The target was a YlbF family regulator from Archaeoglobaceae, possibly a single domain of it.

Target sequence: MNDVIRQKAVDLAKSIAESEEYKEFVSTEEVLKQDELAQSLLIEFQEKQQEFISKQLMGEMDEALLDSLTSLQNRLNELDSVKNFMEAYTKLVNLLGEVGDLISQELDFDFGEVYRS

Starting minibinder sequence: MSKEEKKEFLENMAQNATPIFIILIRVLSKASGISKKEKKILLEEAMKNFIDTKYYVKKELEKL

Computed backbone of the complex, before any changes:
């Protein structure tokens, strides 16, 4: 990589790191890191989701497991730590998409489509 | 479940897969009190779940 391009990329990343979107994302991540209930429910959700998908791919519809997943998802959505992280993540991804759009405009190259798919 | 309800369910599952995966790798990978071996297992399981979720949703949407 050219040294000028490298330095410009580093400077851009530093500017993104100073954004409200990035600061909110980091702040919500720190809250999630301290929320043991949220972490436990996310692990349980992942385990049950994997089991449900495995059964579905083998042709089994486990409705009790689906009910458990729906209940876990509702519990997760009620936790402010999870809600705030999901919202902050979405805002940060939108900011990064806007950066990609600006690069695409300058290069006449559809760069943003790769990030959004 | 109607065809439209099933489509919405599958699309929501796919939409949530990425942020859940990011939470698991960023938050759990830095949690104290977990051995390096346990962290590796949790991260590998999170990656497998992410891949399988995307595959499952794609396959089920094709049936609709």
């Amino acid at each position: 990589m050219n040294d000028v391009i490298r330095q410009k990329a580093v400077d851009l990343a530093k500017s993104i790191a100073e954004s409200e979107e990035y600061k909110e994302f980091v702040s919500t991540e720190e809250v999630l890191k301290q929320d043991e209930l949220a972490q436990s429910l996310l692990i349980e959700f992942q385990e049950k989701q994997q089991e449900f998908i495995s059964k579905q791919l083998m042709g089994e519809m486990d409705e009790a497991l689906l009910d458990s997943l729906t209940s876990l998802q509702n519990r997760l959505n009620e936790l402010d730590s999870v809600k705030n992280f999901m919202e902050a993540y979405t805002k940060l991804v939108n900011l990064l998409g806007e950066v990609g759009d600006l690069i695409s405009q300058e290069l006449d190259f559809d760069f943003g489509e790769v990030y959004r798919s | 479940m109607s065809k439209e309800e099933k489509k919405e369910f599958l699309e929501n599952m796919a939409q949530n897969a990425t942020p859940i995966f990011i939470i698991l790798i960023r938050v759990l990978s830095k949690a104290s009190g977990i051995s390096k071996k346990e962290k590796k297992i949790l991260l590998e399981e999170a990656m497998k779940n992410f891949i399988d979720t995307k595959y499952y949703v794609k396959k089920e949407l094709e049936k609709l």

Every structure and binding outcome here was computed, and none was measured.

## Design 1

The binder received I22→V + L28→I in its first helix and N49→R + Y56→E in its second. The starting design had no reliable placement on the target, so the old residues had no assignable contacts. With these mutations, binding was predicted to go down. The variant could not be placed either, leaving the decline unexplained, and the start was kept.

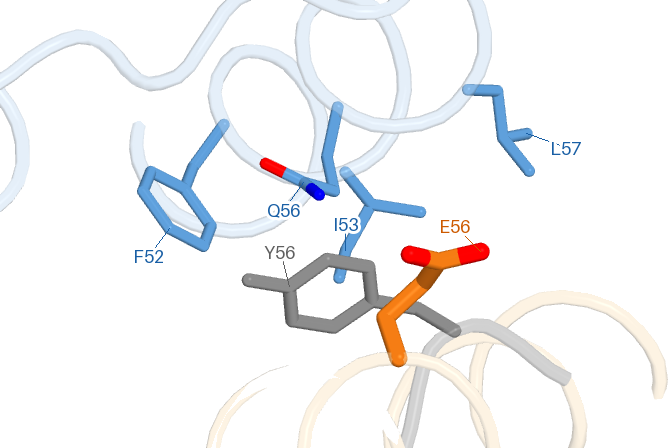
Binder Y56→E near target F52, I53, Q56 and L57, with the old side chain gray, the new one orange and target residues blue. Throughout, dashed lines are the polar contacts of just the one model drawn; some don't hold up in repeat predictions, and the text doesn't count them.

## Design 2

M13→S + P19→I changed two first-helix residues of the unplaced starting binder. Predicted binding was about unchanged, and the pair was not kept. Contacts did emerge: binder S13 hydrogen-bonded to target Q49, and I19 lay against target L42, F85 and M86. Removing a proline generally steadies a helix, but this pair was not enough.

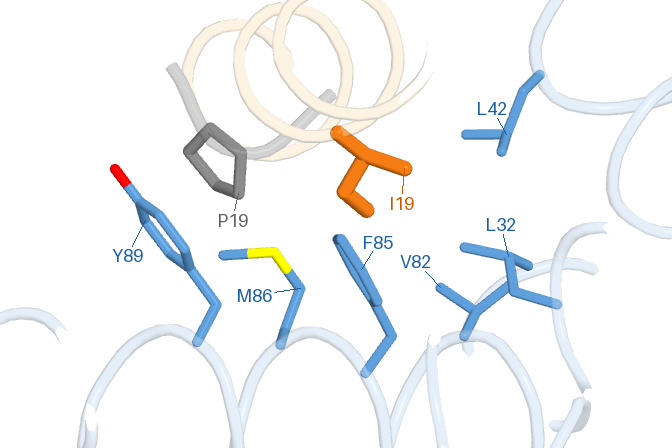
Binder P19→I near target L42, F85 and M86.

## Design 3

K6→Y + N16→I + P19→I + I23→L also altered the first helix, still without established contacts. Applied to the start, the set strongly favored predicted binding and became the best design so far. Binder I16 met target F45, Q73 and L76; I19 met L42, F85 and M86; L23 met L32 and F85; and Y6 grazed Q56. Hydrophobic side chains on successive turns probably formed a continuous binding face, though no single mutation could be credited.

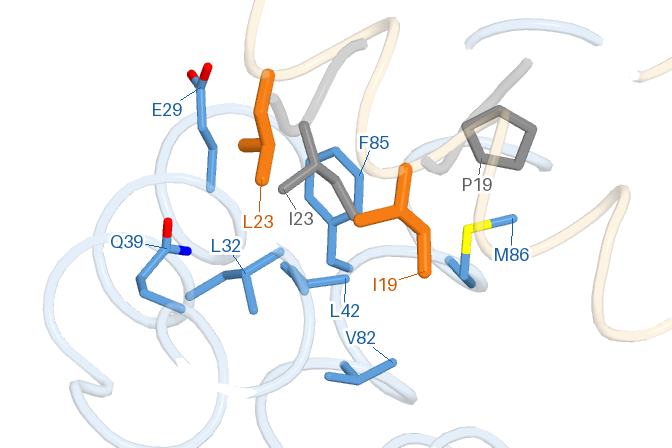
Binder I23→L + P19→I near target L32, L42, F85 and M86.

## Design 4

Next came I19→L + I20→Y + L23→M + R26→V. Binder I19 and L23 had filled the hydrophobic patch around target F85, I20 had touched target L42 and Q46, and R26 had lain on target F25 and salt-bridged E29. The set was a large predicted setback. Binder L19 and Y20 kept their partners, but M23 shifted to target Q39 and L42, and V26 could not form the salt bridge. Those changes may have outweighed new polar contacts elsewhere.

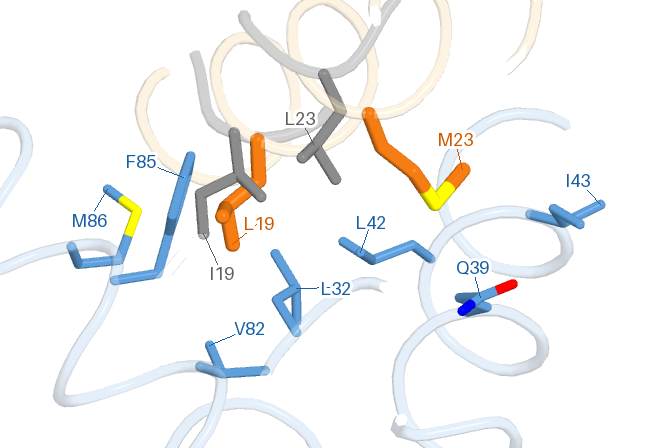
Binder I19→L + L23→M near target L32, Q39, L42 and F85.

## Design 5

In I22→V + T53→V, binder I22 had sat among target F25, F85 and Y89, and second-helix T53 against target I53. The variant was predicted to bind more strongly and became the best design so far. Binder V22 retained all three aromatic partners, V53 added target Q49, and M13 gained a backbone hydrogen bond to that glutamine while leaving target F52. Valine plausibly suited the nonpolar target I53 better than threonine, but the two mutations were not separated.

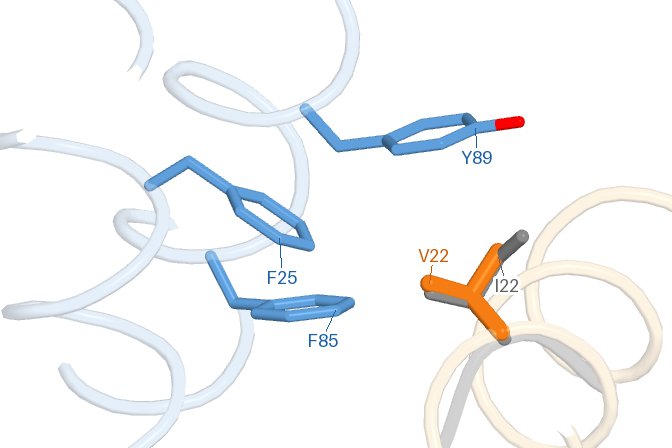
Binder I22→V among target F25, F85 and Y89.

## Design 6

M13→R + T18→K + I20→M + Y56→F replaced binder residues that had touched, respectively, target Q49 and I53; Y89; L42 and Q46; and I53 and Q56. The variant showed a large loss of predicted affinity and could no longer be placed reliably. Two long, charged side chains at the interface may have been hard to accommodate, though no contacts were available to confirm this.

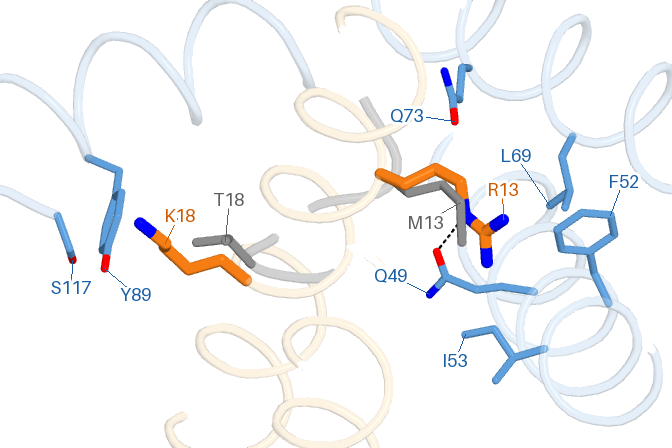
Binder M13→R + T18→K near target Q49, I53 and Y89.

## Design 7

L43→V + N49→E lay in the binder's second helix, where L43 had no lasting target contact and N49 only brushed target Q50. With the pair applied, binding was predicted to stay about flat, and it was not carried forward. Binder E49 hydrogen-bonded to target Q50, but a bond at the rim competes with water, which may explain the lack of benefit.

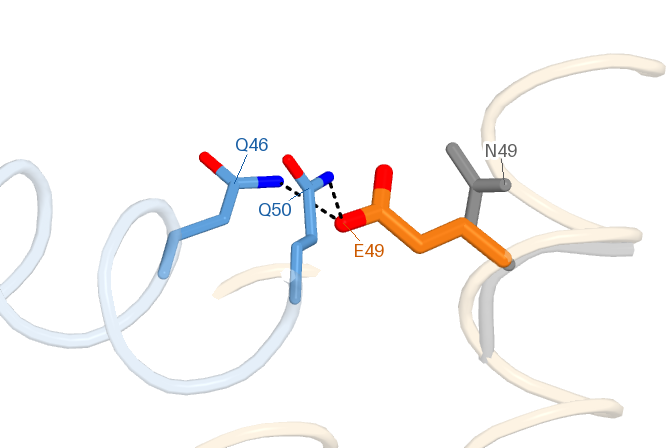
Binder N49→E near target Q46 and Q50.

## Design 8

M13→T + V22→A shortened two binder residues: M13 had touched target Q49 and I53, and V22 the target's aromatic cluster. Predicted binding was much weakened relative to the best design so far. Binder T13 met target F45 and Q49 and hydrogen-bonded to Q73, but A22 lost target F25, and binder V53 lost target I53. Alanine may have left the cluster underfilled.

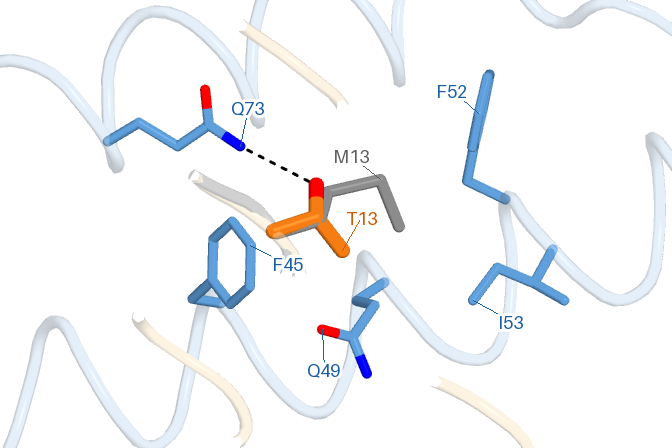
Binder M13→T near target F45, Q49 and Q73.

## Design 9

I16→Q + A17→V + L23→N + R26→M altered the middle of the binding helix. Binder I16 had touched target F45, Q73 and L76, A17 had grazed Q49, L23 had touched L32 and F85, and R26 had paired with E29. The set strongly disfavored binding in the prediction. Binder Q16 gained a hydrogen bond to target N77 but lost L76, N23 lost both hydrophobic partners, V17 made no lasting contact, and M26 lacked the salt bridge. Polar amides were probably poor substitutes for the aliphatic side chains.

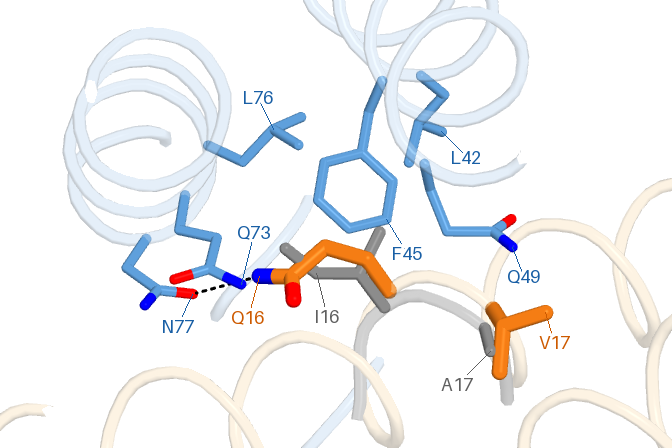
Binder I16→Q + A17→V near target F45, Q49, L76 and N77.

## Design 10

F9→V + I20→M replaced a binder ring lodged among target F52, L66, L69 and Q73, and an isoleucine on target L42 and Q46. The pair was expected to be a major setback. Binder M20 kept its partners, whereas V9 reached only the two leucines and lost a backbone hydrogen bond to target Q73. Valine was probably too small, even with binder Y6 picking up nearby contacts.

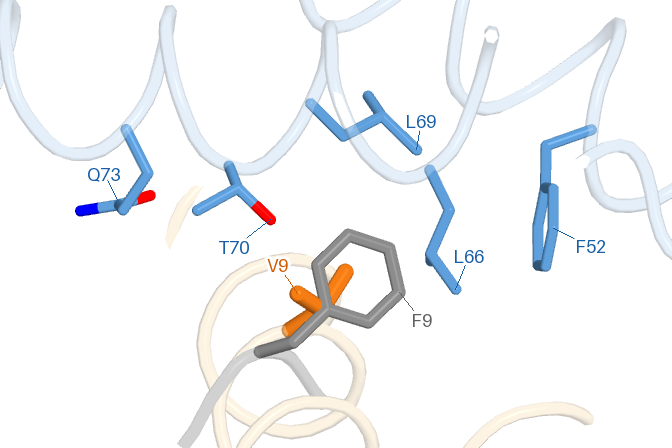
Binder F9→V near target F52, L66, L69 and Q73.

## Design 11

In M1→I + Q15→G + I20→M + L23→M, the old binder residues had touched, in order, target L66; M86; L42 and Q46; and L32 and F85. The variant was predicted to bind far less strongly than the best design so far. Most partners remained, but binder G15 only grazed target M86, and binder V53 left target I53. Glycine may have destabilized the helix, while flexible methionines may have fitted less snugly.

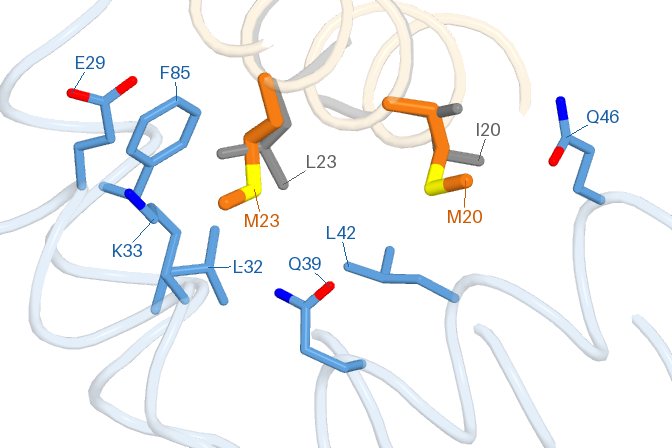
Binder L23→M + I20→M near target L32, K33, L42 and F85.

## Design 12

N12→T + V22→Y + N49→S + V53→Y followed. Binder N12 had hydrogen-bonded to target N77, V22 had filled the aromatic cluster, N49 had brushed target Q50, and V53 had touched target Q49 and I53. Predicted affinity fell sharply. Binder T12 lost the hydrogen bond, Y22 traded target Y89 for E29, and R26 lost target F25. Tyrosine was plausibly too bulky at binder position 22, while S49 and Y53 kept their partners.

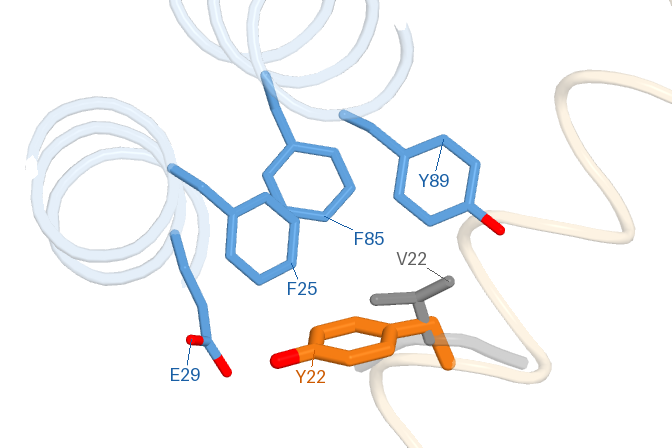
Binder V22→Y near target F25, E29, F85 and Y89.

## Design 13

M13→Q + I16→Q + L23→T + R26→K changed binder residues that had rested against target Q49, F45, L32 and E29, respectively, among others. With these applied, binding was predicted to drop steeply, and no reliable placement remained. As in design 9, polar residues at binder positions 16 and 23 probably broke up the hydrophobic face, although position 26 stayed positive this time.

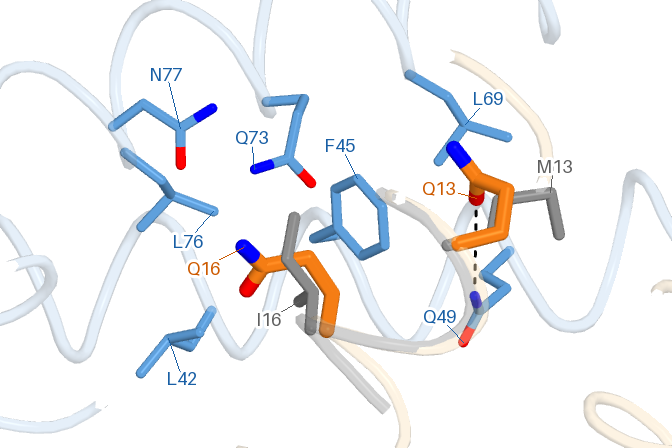
Binder M13→Q + I16→Q near target F45, Q49, Q73 and L76.

## Design 14

For N12→E + L23→V, binder N12 had touched target Q73 and N77, and L23 had bridged target L32 and F85. Predicted binding was weakened relative to the best design so far. Binder E12 preserved the asparagine's contacts, while V23 exchanged target L32 for K33. Valine's shorter reach was a plausible cause, though the added charge could also have mattered.

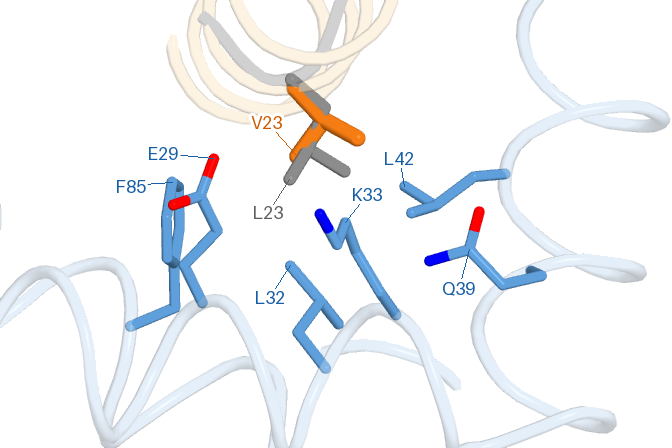
Binder L23→V near target L32, K33 and F85.

## Design 15

M13→S + L28→I + S32→G + Y56→F combined two interface positions with two lacking steady target contact. Binder M13 had touched target Q49 and I53, and Y56 had lain on target I53 and hydrogen-bonded to Q56. The set favored predicted binding and became the best design so far.

Binder S13 hydrogen-bonded to target Q73, and F56 spread across target F52, I53, Q56 and L57. Binder E60 now hydrogen-bonded to target Q56, and Y6 reached target M61. Dropping the hydroxyl may have let the ring settle onto a nonpolar patch. However, Y56→F had also appeared in design 6 and M13→S in design 2, so neither guaranteed a gain.

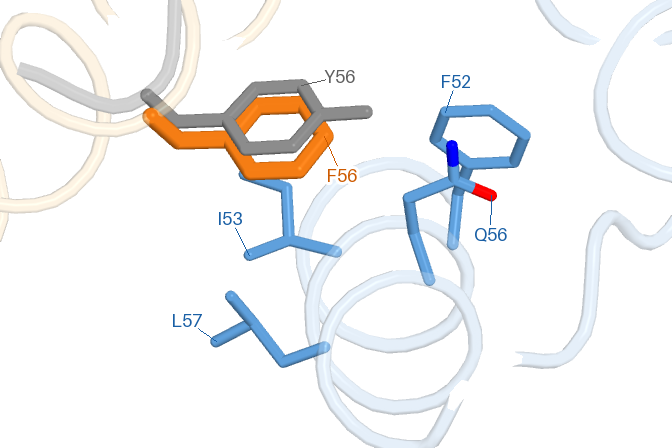
Binder Y56→F near target F52, I53, Q56 and L57.

## Design 16

F9→L + L23→M + R26→E + V53→F replaced the binder's ring between target F52 and L69, its leucine on L32 and F85, its arginine paired with E29, and its valine on Q49 and I53. The set was a large predicted setback. Binder L9 packed only against target L66, M23 lost F85, and F53 gained no partners. Binder E26 salt-bridged target K33 but sat close to E29, so repulsion probably compounded the lost packing.

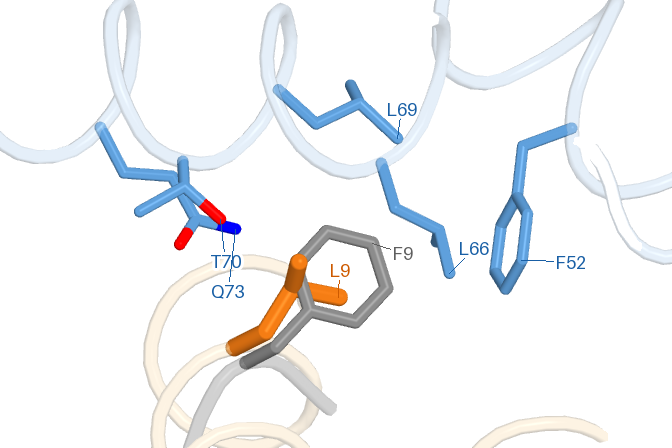
Binder F9→L near target F52, L66, L69 and Q73.

## Design 17

In Y6→R + I20→V + K30→Y + F56→I, binder Y6 had touched target M61, I20 had touched L42 and Q46, K30 had salt-bridged E29, and F56 had covered the patch around I53. The variant was predicted to bind much less strongly than the best design so far. Binder V20 kept its partners, but R6 only skimmed target M61, Y30 made no lasting contact, and both I56 and F9 lost target F52. Reduced aromatic packing and the missing salt bridge may both have contributed.

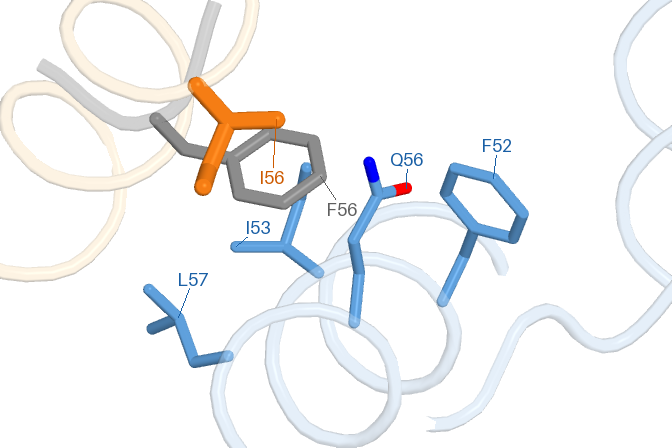
Binder F56→I near target F52, I53, Q56 and L57.

## Design 18

L23→R + E60→L replaced the binder's leucine on target L32 and F85 and its glutamate hydrogen-bonded to target Q56. The variant showed a large predicted affinity loss. Binder R23 kept both partners and even salt-bridged target E29, while L60 lost the hydrogen bond and F56 lost target F52. Placing a charge against a hydrophobic patch, or loosening the second helix's hold, may have cost more than the salt bridge supplied.

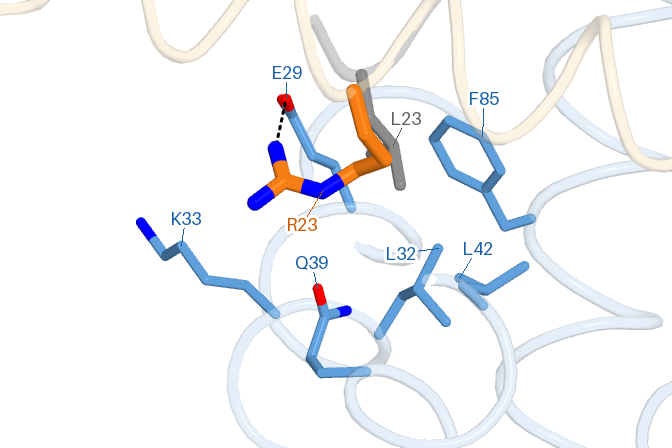
Binder L23→R near target E29, L32, K33 and F85.

## Design 19

F9→I + I19→V + R26→Y + E60→W changed binder residues that had engaged the target's F52 pocket, F85 patch, E29 and Q56, respectively. With these applied, binding was predicted to fall steeply, and the binder could not be placed reliably. Shrinking two hydrophobic anchors while replacing two charged contacts probably removed too much at once.

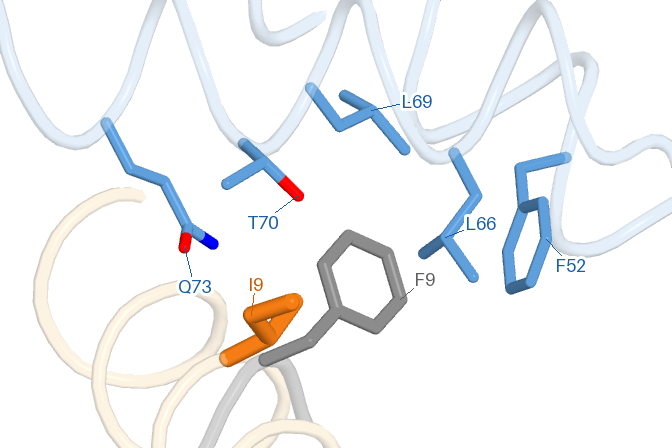
Binder F9→I near target F52, L66, L69 and Q73.

## What the predictions favored

Design 15 was the best overall, carrying the mutations of designs 3, 5 and 15. It had a confidently modelled interface and far better predicted binding than the start.

Final sequence: MSKEEYKEFLENSAQIATIIFVLLIRVISKAGGISKKEKKILLEEAMKNFIDVKYFVKKELEKL

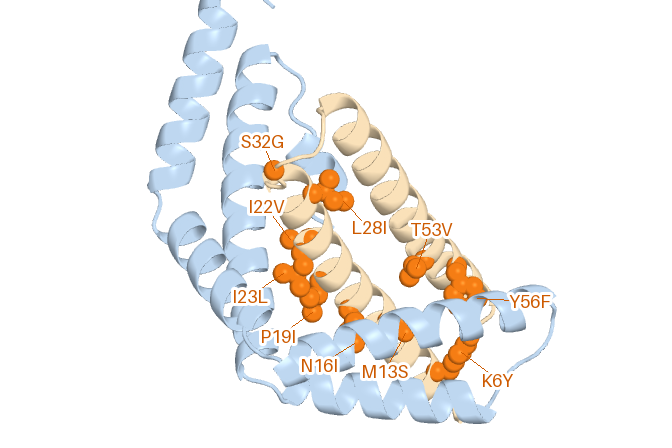
The final complex, with the target pale blue, the binder pale orange and side chains that differ from the start as orange spheres.

The predictions favored a hydrophobic stripe along the binder's first helix: an aromatic F9 against target F52, L66 and L69; I16 against F45 and L76; I19 and I20 around L42; a compact V22 among F25, F85 and Y89; and L23 across L32 and F85. On the second helix, they favored V53 and an aromatic F56 around target I53. Polar contacts flanked this core, with binder S13 bonded to target Q73, E60 to Q56, and positive R26 and K30 paired with E29.

The predictions disfavored designs with smaller residues at binder position 9, polar or charged ones at 16 or 23, alanine or tyrosine at 22, or no positive charge at 26. No replacement for L23 appeared in an improved design, and extra hydrogen bonds or salt bridges did not rescue designs that had lost packing. Because every design combined several mutations, these preferences remained inferences about individual positions.